Q: The target is a carrier domain-containing protein from Streptomyces: MDTPQAAHDRDIAWRIGRQVRSLLAVPDALTDDELAWADLFDHGLTSKEALVLVAWLKDEFGVNVQPRVVWGDPYVAALTELVASGGNGR

The starting binder is a nanobody: QVQLQESGGGLVQPGGSLRLSCAASGDVSSIRGVGWYRQSPGKQRELVATILYFGFANHVYSVKGRFTISRENAKNAWYLQMNSLKPEDTGVYYCHARLRGRLESWGQGTQVTVSS

Here is the predicted structure of the unmutated complex.
Amino acid sequence: MDTPQAAHDRDIAWRIGRQVRSLLAVPDALTDDELAWADLFDHGLTSKEALVLVAWLKDEFGVNVQPRVVWGDPYVAALTELVASGGNGR
Amino acid sequence: QVQLQESGGGLVQPGGSLRLSCAASGDVSSIRGVGWYRQSPGKQRELVATILYFGFANHVYSVKGRFTISRENAKNAWYLQMNSLKPEDTGVYYCHARLRGRLESWGQGTQVTVSS
Repeated sequence: MDTPQAAHDRDIAWRIGRQVRSLLAVPDALTDDELAWADLFDHGLTSKEALVLVAWLKDEFGVNVQPRVVWGDPYVAALTELVASGGNGR
Repeated sequence: QVQLQESGGGLVQPGGSLRLSCAASGDVSSIRGVGWYRQSPGKQRELVATILYFGFANHVYSVKGRFTISRENAKNAWYLQMNSLKPEDTGVYYCHARLRGRLESWGQGTQVTVSS
């Protein structure tokens, strides 16, 4: 079993992945693990969806993420790290 | 920059096992995940398995149940345990790291040959 921090981050990743599935045309057959690895531009991330996602992250986790950050690092795993760190990403 | 060094390749008989290792150095805190890819002569490099920093792991269908990707948390090292090897698994295996900012790094590769 993983550390408590890793389990916490996996829960965040599942929640972000669910929101990503509602925003983008992600195939049902793509697993949560595969989605977390995927470059979201390959699944149709645009500036519109990035703005929606940023707003949702604020509402869901209380974390302020700039759209430019999503654009520069468009992965569920990257957003997970930002949320887990309280928005003080590097 | 991140540098990756693979080891553990070799010649093995069908049904045998090998464990590949990937050691990372440099800006290792930037690594979001690691993947193993392989390339047979005349073919495109193909994904084999991935693992993210929080433990999500995935394996392609052709290796499920035979290969396991894992991470050694304390050593910035990743492994691919390969069991029940088949001639079709022959190829050069590459370690690949995805980093912050859509950056990536590749190792030089290690040869795996499965032959009688």

Where do they meet?

A: Binder Tyr53, Phe54 and Phe56, in CDR2, lie against target helices bearing Asp9, Arg10, Ala13, Ala36 and Glu81. Binder Thr50, Leu52 and Arg98 gather around target Trp37, while CDR1 and CDR3 reach the acidic target residues Asp73 and Glu81. Numbering is sequential along each chain, with no antibody scheme. All structures and binding effects here are computed, not measured.

Q: The template, meaning the best design so far, first gets Arg100 to Lys and Arg102 to Tyr. These arginines form salt bridges with target Glu81 and Asp39, respectively. Which binds more tightly, variant or template?

A: The template is predicted to, by far. The variant has no reliable placement. Disturbed charge pairing is a plausible cause, though either swap could be responsible.

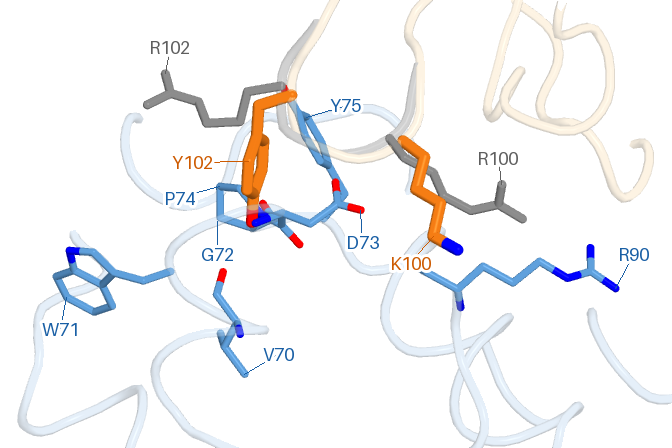
Arg100 to Lys and Arg102 to Tyr are overlaid on the earlier pose, with old side chains gray, new ones orange, and target residues, including Asp73, Pro74 and Arg90, blue. Only one of the repeated predictions is pictured each time, with dashes for its possible hydrogen bonds; only those that persist from model to model count as bonds in the text.

Q: Next are Arg32 to Ser and Tyr53 to Phe. Arg32 pairs with target Asp73 and Glu81; Tyr53 hydrogen-bonds to target Asp9 and the Glu81 backbone. Does this raise, lower or preserve binding?

A: It lowers predicted binding sharply, leaving no dependable pose. Serine may be too short to cover this patch, and phenylalanine lacks tyrosine's hydrogen-bonding hydroxyl.

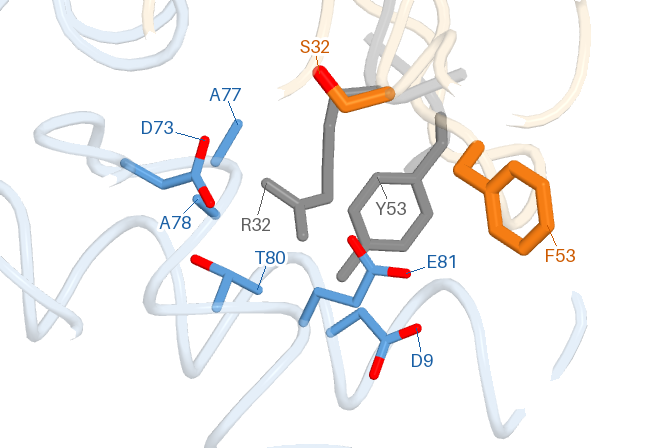
Arg32 to Ser and Tyr53 to Phe appear with target Asp9, Asp73 and Glu81.

Q: Take Phe56 to Trp, Gly101 to Arg and Arg102 to Ser. Phe56 touches target Arg10, Ala13, Asp32, Asp33 and Ala36; Gly101's backbone bonds to target Asp73; Arg102 meets target Asp39 and Pro74. Would this variant lose grip?

A: No, its modelled grip tightens, and it becomes the template. Trp56 keeps those contacts and adds target Trp14, Arg101 retains the backbone bond, and Ser102 hydrogen-bonds to target Gly72 and Asp73. The larger ring and the new bonds may both help, but their shares are unknown.

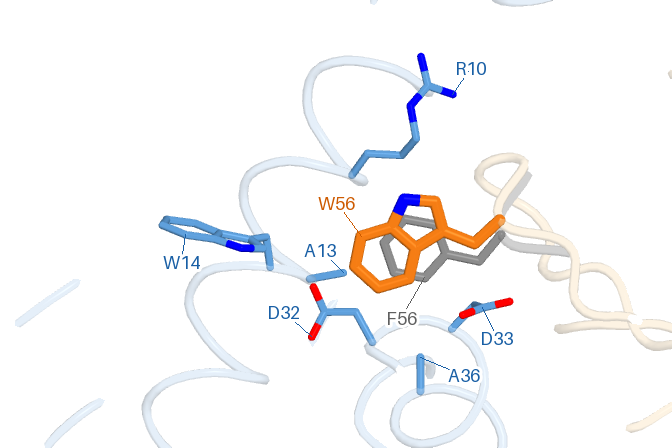
Phe56 to Trp appears among target Arg10, Ala13, Trp14, Asp32, Asp33 and Ala36.

Q: What is the net effect of Phe54 to Gln and Ala57 to Tyr? Phe54 nestles among target Asp9, Arg10, Ala13, Ala77 and Thr80, while Ala57 grazes target Asp33.

A: A large predicted loss, with no convincing complex. Polar glutamine probably replaces the packed ring poorly, and tyrosine adds bulk that may not fit.

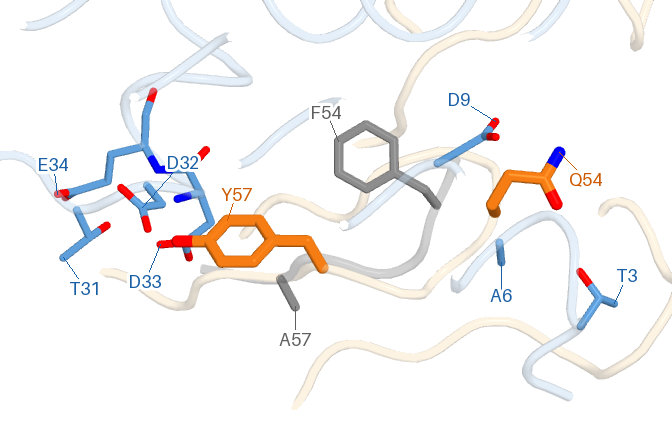
Phe54 to Gln and Ala57 to Tyr are overlaid on the earlier pose near target Ala6, Asp9 and Asp33.

Q: Do Val34 to Ile and Asn58 to Gly improve recognition? Val34 only brushes target Trp37, and Asn58 rests against target Asp33 and Glu34.

A: No, computed recognition worsens greatly, and the binder's position becomes uncertain. Glycine removes a contacting side chain and may loosen CDR2, while isoleucine could crowd its own neighbours.

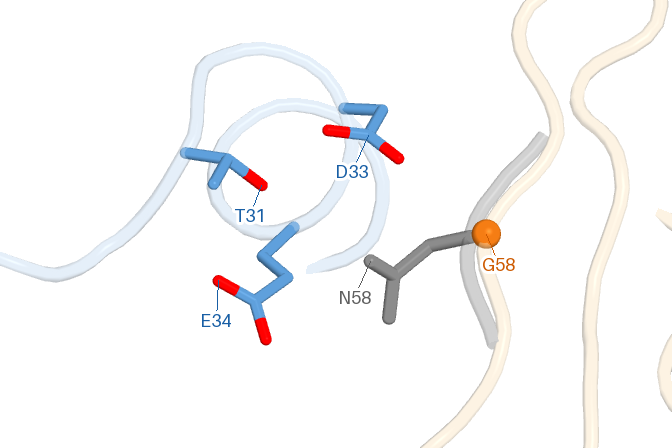
Asn58 to Gly is overlaid on the earlier pose beside target Thr31, Asp33 and Glu34.

Q: Gly35 to Arg and His96 to Thr change residues at the fringe of target Trp37. Does the variant or the template bind more tightly?

A: The template, by a wide predicted margin. No trustworthy pose emerges, and such faint original contacts explain little. There may simply be no room for arginine.

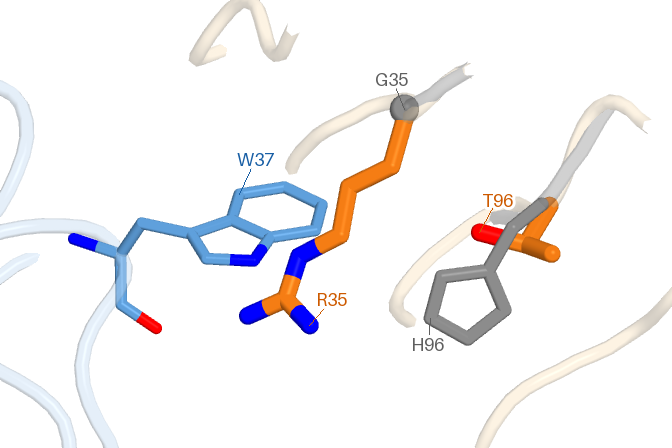
Gly35 to Arg and His96 to Thr are overlaid on the earlier pose with target Trp37.

Q: Now Arg98 to Lys and Arg100 to Tyr. Arg98 lies against target Trp37 and Tyr75 and bonds to the Trp37 backbone; Arg100 pairs with target Glu81. Is binding raised, lowered or preserved?

A: Lowered steeply in the prediction, with no settled pose. Lysine keeps the charge but lacks arginine's flat guanidinium group, which may suit these rings. Tyrosine cannot form the salt bridge.

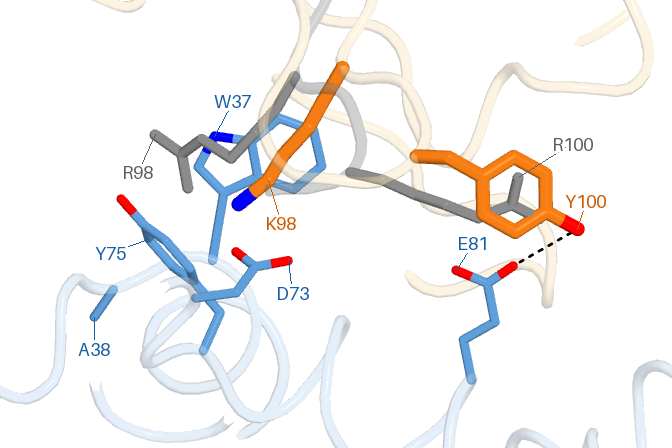
Arg98 to Lys and Arg100 to Tyr appear with target Trp37, Tyr75 and Glu81.

Q: Another trial combines Val34 to Leu, Arg98 to Tyr and Arg101 to Lys. Val34 and Arg98 border target Trp37, and Arg101's backbone bonds to target Asp73. Would the binder lose grip?

A: Yes, its grip is expected to loosen greatly, and it cannot be placed reliably. Losing Arg98's hydrogen bond may matter, but the other swaps cloud that reading.

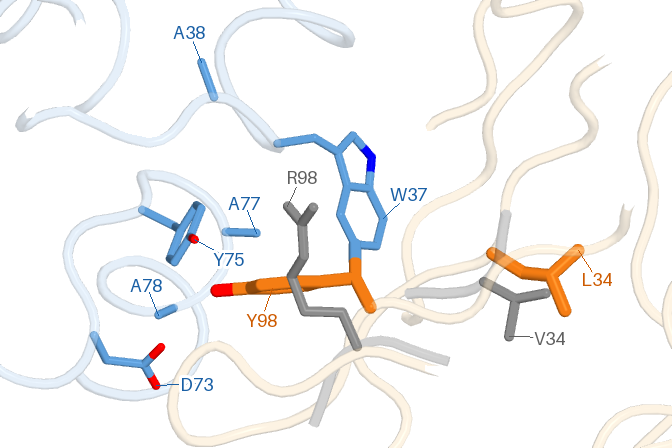
Arg98 to Tyr and Val34 to Leu appear with target Trp37, Asp73 and Tyr75.

Q: What is the net effect of Arg32 to Trp and Trp56 to Gln? Arg32 now pairs with target Asp73 and touches target Ala77 and Ala78. Trp56 spans the target patch that includes Trp14 and Ala36.

A: A large predicted gain, and both swaps enter the template. Trp32 gives up the salt bridge but lies against target Trp37, Tyr75, Ala77 and Ala78, a largely nonpolar surface that plausibly suits an indole ring. Gln56 contacts only target Asp33, with a hydrogen bond, and binder Tyr37 gains a hydrogen bond to target Trp37. The trial does not separate the swaps.

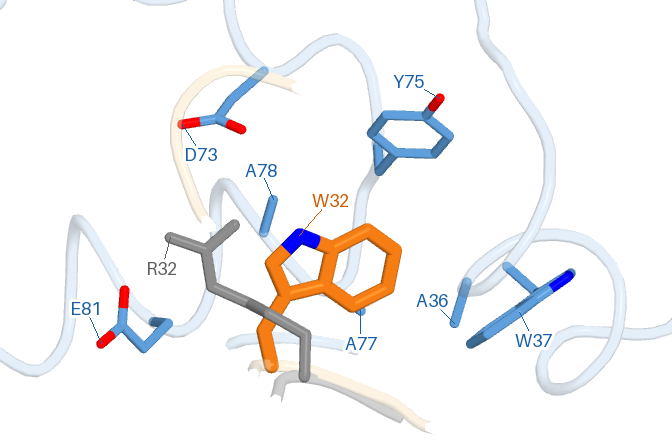
Arg32 to Trp appears with target Trp37, Asp73, Tyr75, Ala77 and Ala78.

Q: Do Gln56 to Trp and Glu104 to Gln improve recognition? Gln56 holds target Asp33, while Glu104 has no lasting target contact.

A: Yes, predicted recognition improves, and this becomes the template. Trp56 regains its broad patch, binder Leu52 again reaches target Ala36, and binder Phe54 again reaches target Ala77, though binder Tyr37 loses its bond. Fuller packing is a likely reason. Gln104 stays clear of the target, but shedding a negative charge could also help against this acidic site.

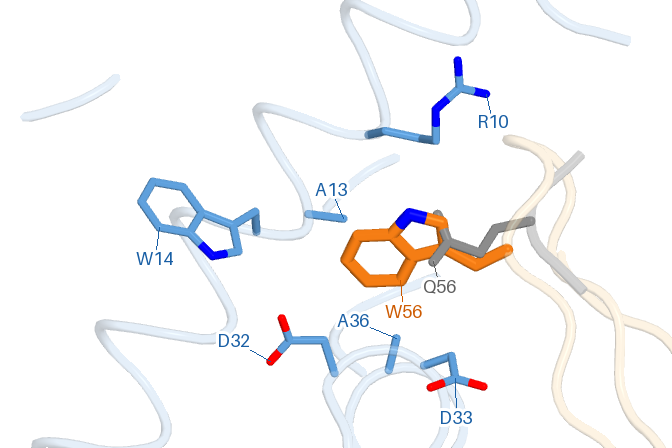
Gln56 to Trp appears among target Arg10, Ala13, Trp14, Asp32, Asp33 and Ala36.

Q: Gly33 to Ala and Gly35 to Ala add methyl groups where the binder skims target Trp37. Which binds more tightly, variant or template?

A: The template is predicted to. Ala33 meets target Trp37, Ala35 makes no steady contact, and the binder shifts. Its Trp32 leaves target Trp37 and Tyr75 for Asp9 and Thr80, suggesting that even small additions crowd this region.

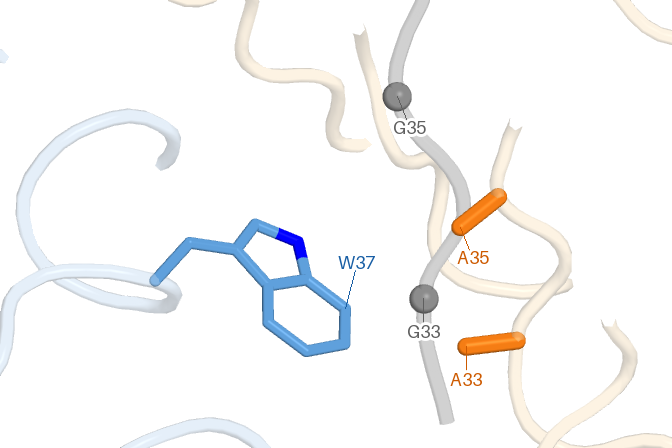
Gly33 to Ala and Gly35 to Ala appear beside target Trp37.

Q: Consider Gly33 to Asn and Arg101 to Met, which alter that glycine by target Trp37 and the residue bonded to target Asp73. Does binding rise, fall or hold?

A: Computed binding falls a long way. Asn33 presses on target Trp37, Met101's backbone bonds to target Glu81 instead, and binder Trp32 is displaced as before. A side chain at position 33 may be forcing the shift.

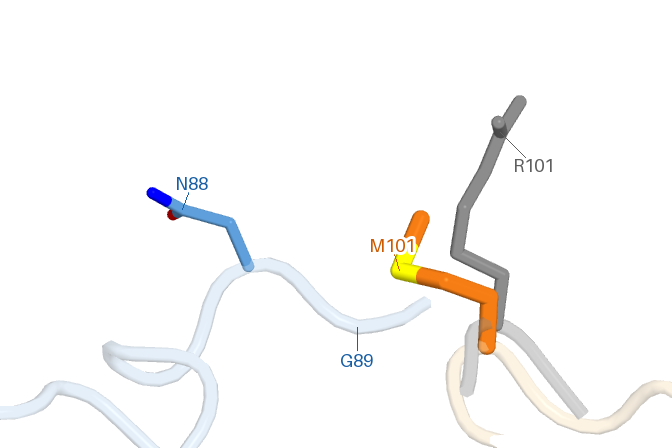
Arg101 to Met appears near target Asn88 and Gly89, with the old binder overlaid on the new pose.

Q: With Arg98 to Trp and Arg101 to His, would the binder lose grip? Arg98 currently holds target Trp37, and Arg101 target Asp73.

A: Yes, its modelled grip loosens greatly. In a shifted pose, Trp98 covers target Trp37, Ala77 and Ala78, and His101's backbone bonds to target Glu81. Binder Trp32 slides away, perhaps because the binder's tryptophans compete for that surface.

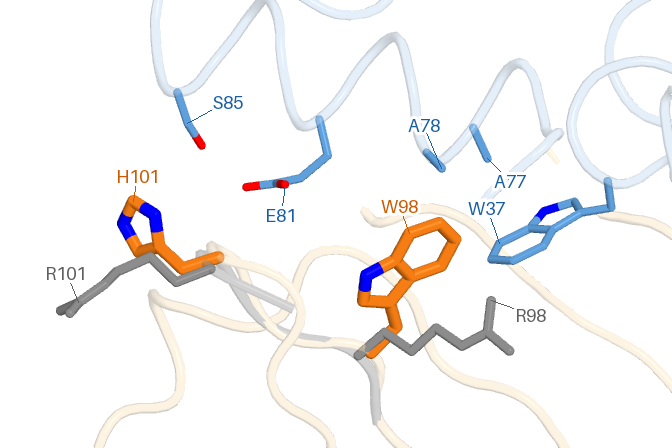
Arg98 to Trp and Arg101 to His appear with target Trp37, Ala77 and Glu81, the old binder overlaid on the new pose.

Q: What is the net effect of Leu52 to Val and Asn58 to Lys? Leu52 touches target Ala36, Trp37 and Ala77; Asn58 touches target Asp33 and Glu34.

A: A heavy predicted loss. Val52 reaches only target Trp37, Lys58 moves over to bond with that residue's backbone, and the pose shifts, again displacing binder Trp32. Valine may be too short, or lysine may draw the loop out of register.

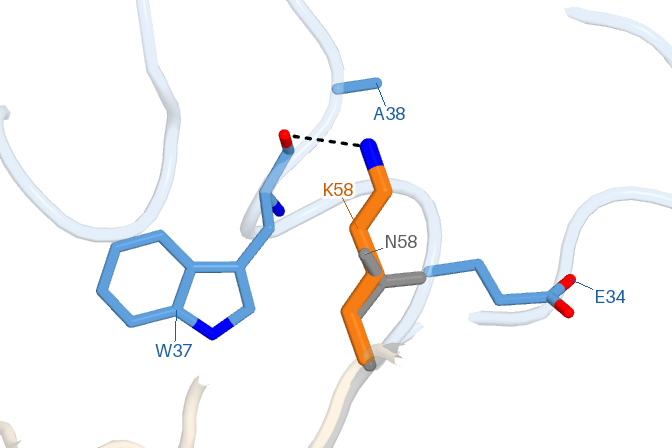
Asn58 to Lys appears with target Glu34, Trp37 and Ala38, the old binder overlaid on the new pose.

Q: Do Ser29 to Phe and Phe54 to Ile improve recognition? Ser29 grazes target Glu81, and Phe54 bridges the target helices carrying Ala13 and Thr80.

A: No, predicted recognition is far worse. Phe29 finds no stable partner. Ile54 keeps target Asp9 and Arg10 but misses Ala13, Ala77 and Thr80, and binder Trp56 loses target Trp14. Hydrophobicity alone seems insufficient at position 54; the ring's reach probably matters.

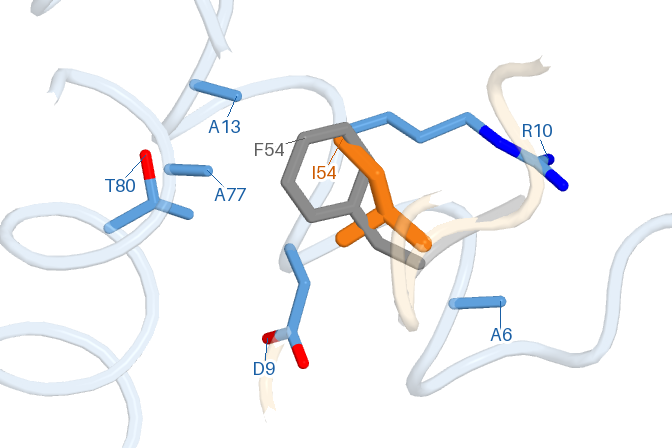
Phe54 to Ile appears with target Asp9, Arg10, Ala13, Ala77 and Thr80.

Q: Next come Tyr53 to Phe, Trp56 to Phe and Ala57 to Thr. Tyr53 bonds to target Asp9 and Glu81, Trp56 covers the patch around target Ala13, and Ala57 brushes target Asp33. Is the variant or the template tighter?

A: The template, by a large computed margin. Phe53 still packs but loses the hydrogen bonds, Phe56 misses target Ala13, Asp32 and Ala36, and Thr57 remains peripheral. Both the lost bonds and the thinner packing could contribute.

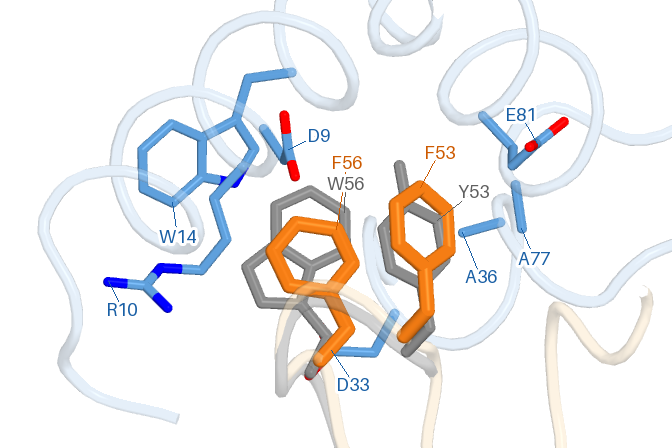
Trp56 to Phe and Tyr53 to Phe appear with target Asp9, Arg10, Trp14 and Glu81.

Q: Take Phe54 to Ala, Asn58 to Asp and Arg100 to Thr. Phe54 sits between target helices, Asn58 by target Asp33 and Glu34, and Arg100 against target Glu81. Is binding raised, lowered or preserved?

A: Predicted binding drops severely, with no credible pose. Each swap could hurt: alanine removes the ring, aspartate brings negative charge to acidic neighbours, and threonine forfeits a salt bridge.

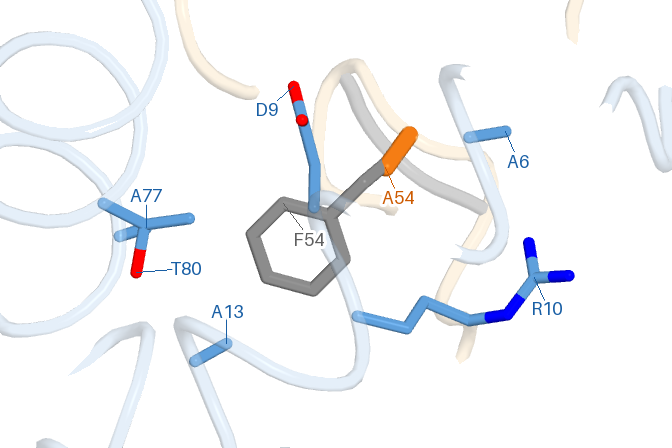
Phe54 to Ala is overlaid on the earlier pose among target Asp9, Arg10, Ala13 and Thr80.

Q: Gly33 to Glu and Val34 to Trp enlarge residues that scarcely reach target Trp37. Would this variant lose grip?

A: Yes, a much looser grip is predicted. Glu33 hydrogen-bonds to target Trp37, Trp34 has no persistent contact, and binder Trp32 shifts toward target Asp9, Thr80 and Glu81. The new bond apparently cannot repay the disturbed packing.

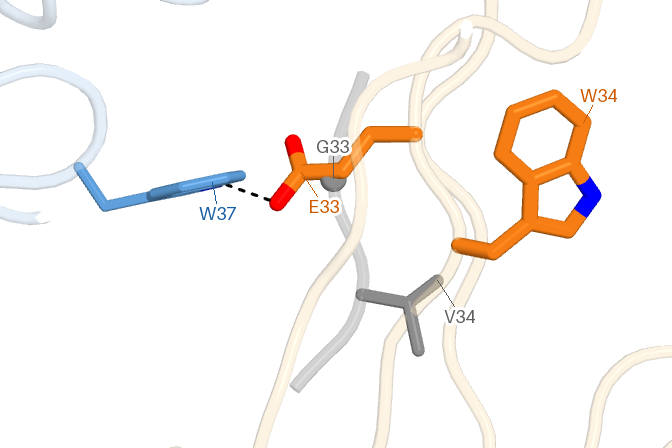
Gly33 to Glu and Val34 to Trp appear beside target Trp37.

Q: Do Val34 to Phe, Gly55 to Leu and Trp56 to Tyr improve recognition? Val34 skims target Trp37, Gly55 skims target Arg10, and Trp56 covers its broad patch.

A: No, modelled recognition worsens drastically, and no placement is reliable enough to read contacts from. Leucine may strain a turn that needs glycine, though either new ring could also fit poorly.

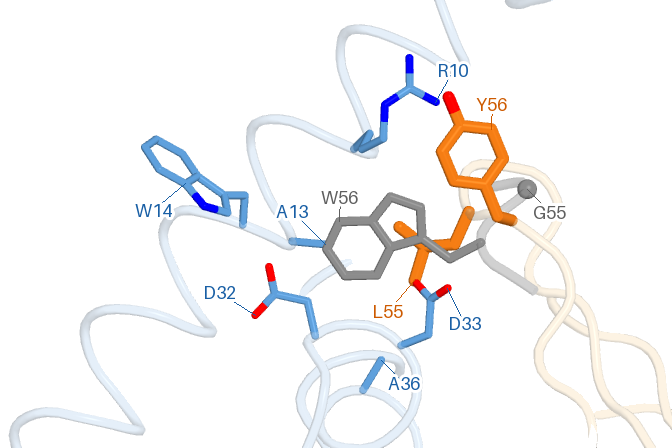
Trp56 to Tyr and Gly55 to Leu appear with target Arg10, Trp14 and Asp33.

Q: Which design comes out best overall?

A: The one carrying Arg32 to Trp, Phe56 to Trp, Gly101 to Arg, Arg102 to Ser and Glu104 to Gln. Its interface is confidently modelled, and it is predicted to bind far better than the start: QVQLQESGGGLVQPGGSLRLSCAASGDVSSIWGVGWYRQSPGKQRELVATILYFGWANHVYSVKGRFTISRENAKNAWYLQMNSLKPEDTGVYYCHARLRRSLQSWGQGTQVTVSS

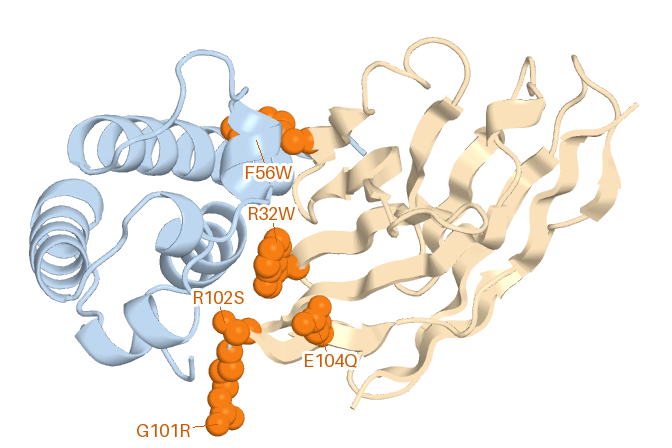
The final complex shows the target in pale blue and the binder in pale orange, with side chains that differ from the start as orange spheres.

Q: What does this target want from a binder?

A: The predictions favor broad aromatic packing, edged with polar bonds. On the binder, that means tryptophan at 32 against target Trp37 and Tyr75, phenylalanine at 54 between the helices, and tryptophan at 56 spanning target Trp14 and Ala36. Binder Thr50, Leu52 and Arg98 complete the surroundings of target Trp37.

At the edges, they favor binder Tyr53's hydroxyl near target Asp9, a neutral Asn58 beside target Asp33 and Glu34, Arg100 paired with target Glu81, and a small Ser102 in a stretch that hydrogen-bonds to target Gly72 and Asp73.

Because the swaps come in groups, each preference is an inference. The predictions weigh against adding side chains at binder Gly33, Gly35 or Gly55, enlarging Val34, shrinking Leu52 or Phe54, replacing Arg98 or Arg100, and any change that moves Trp32 off target Trp37 and Tyr75.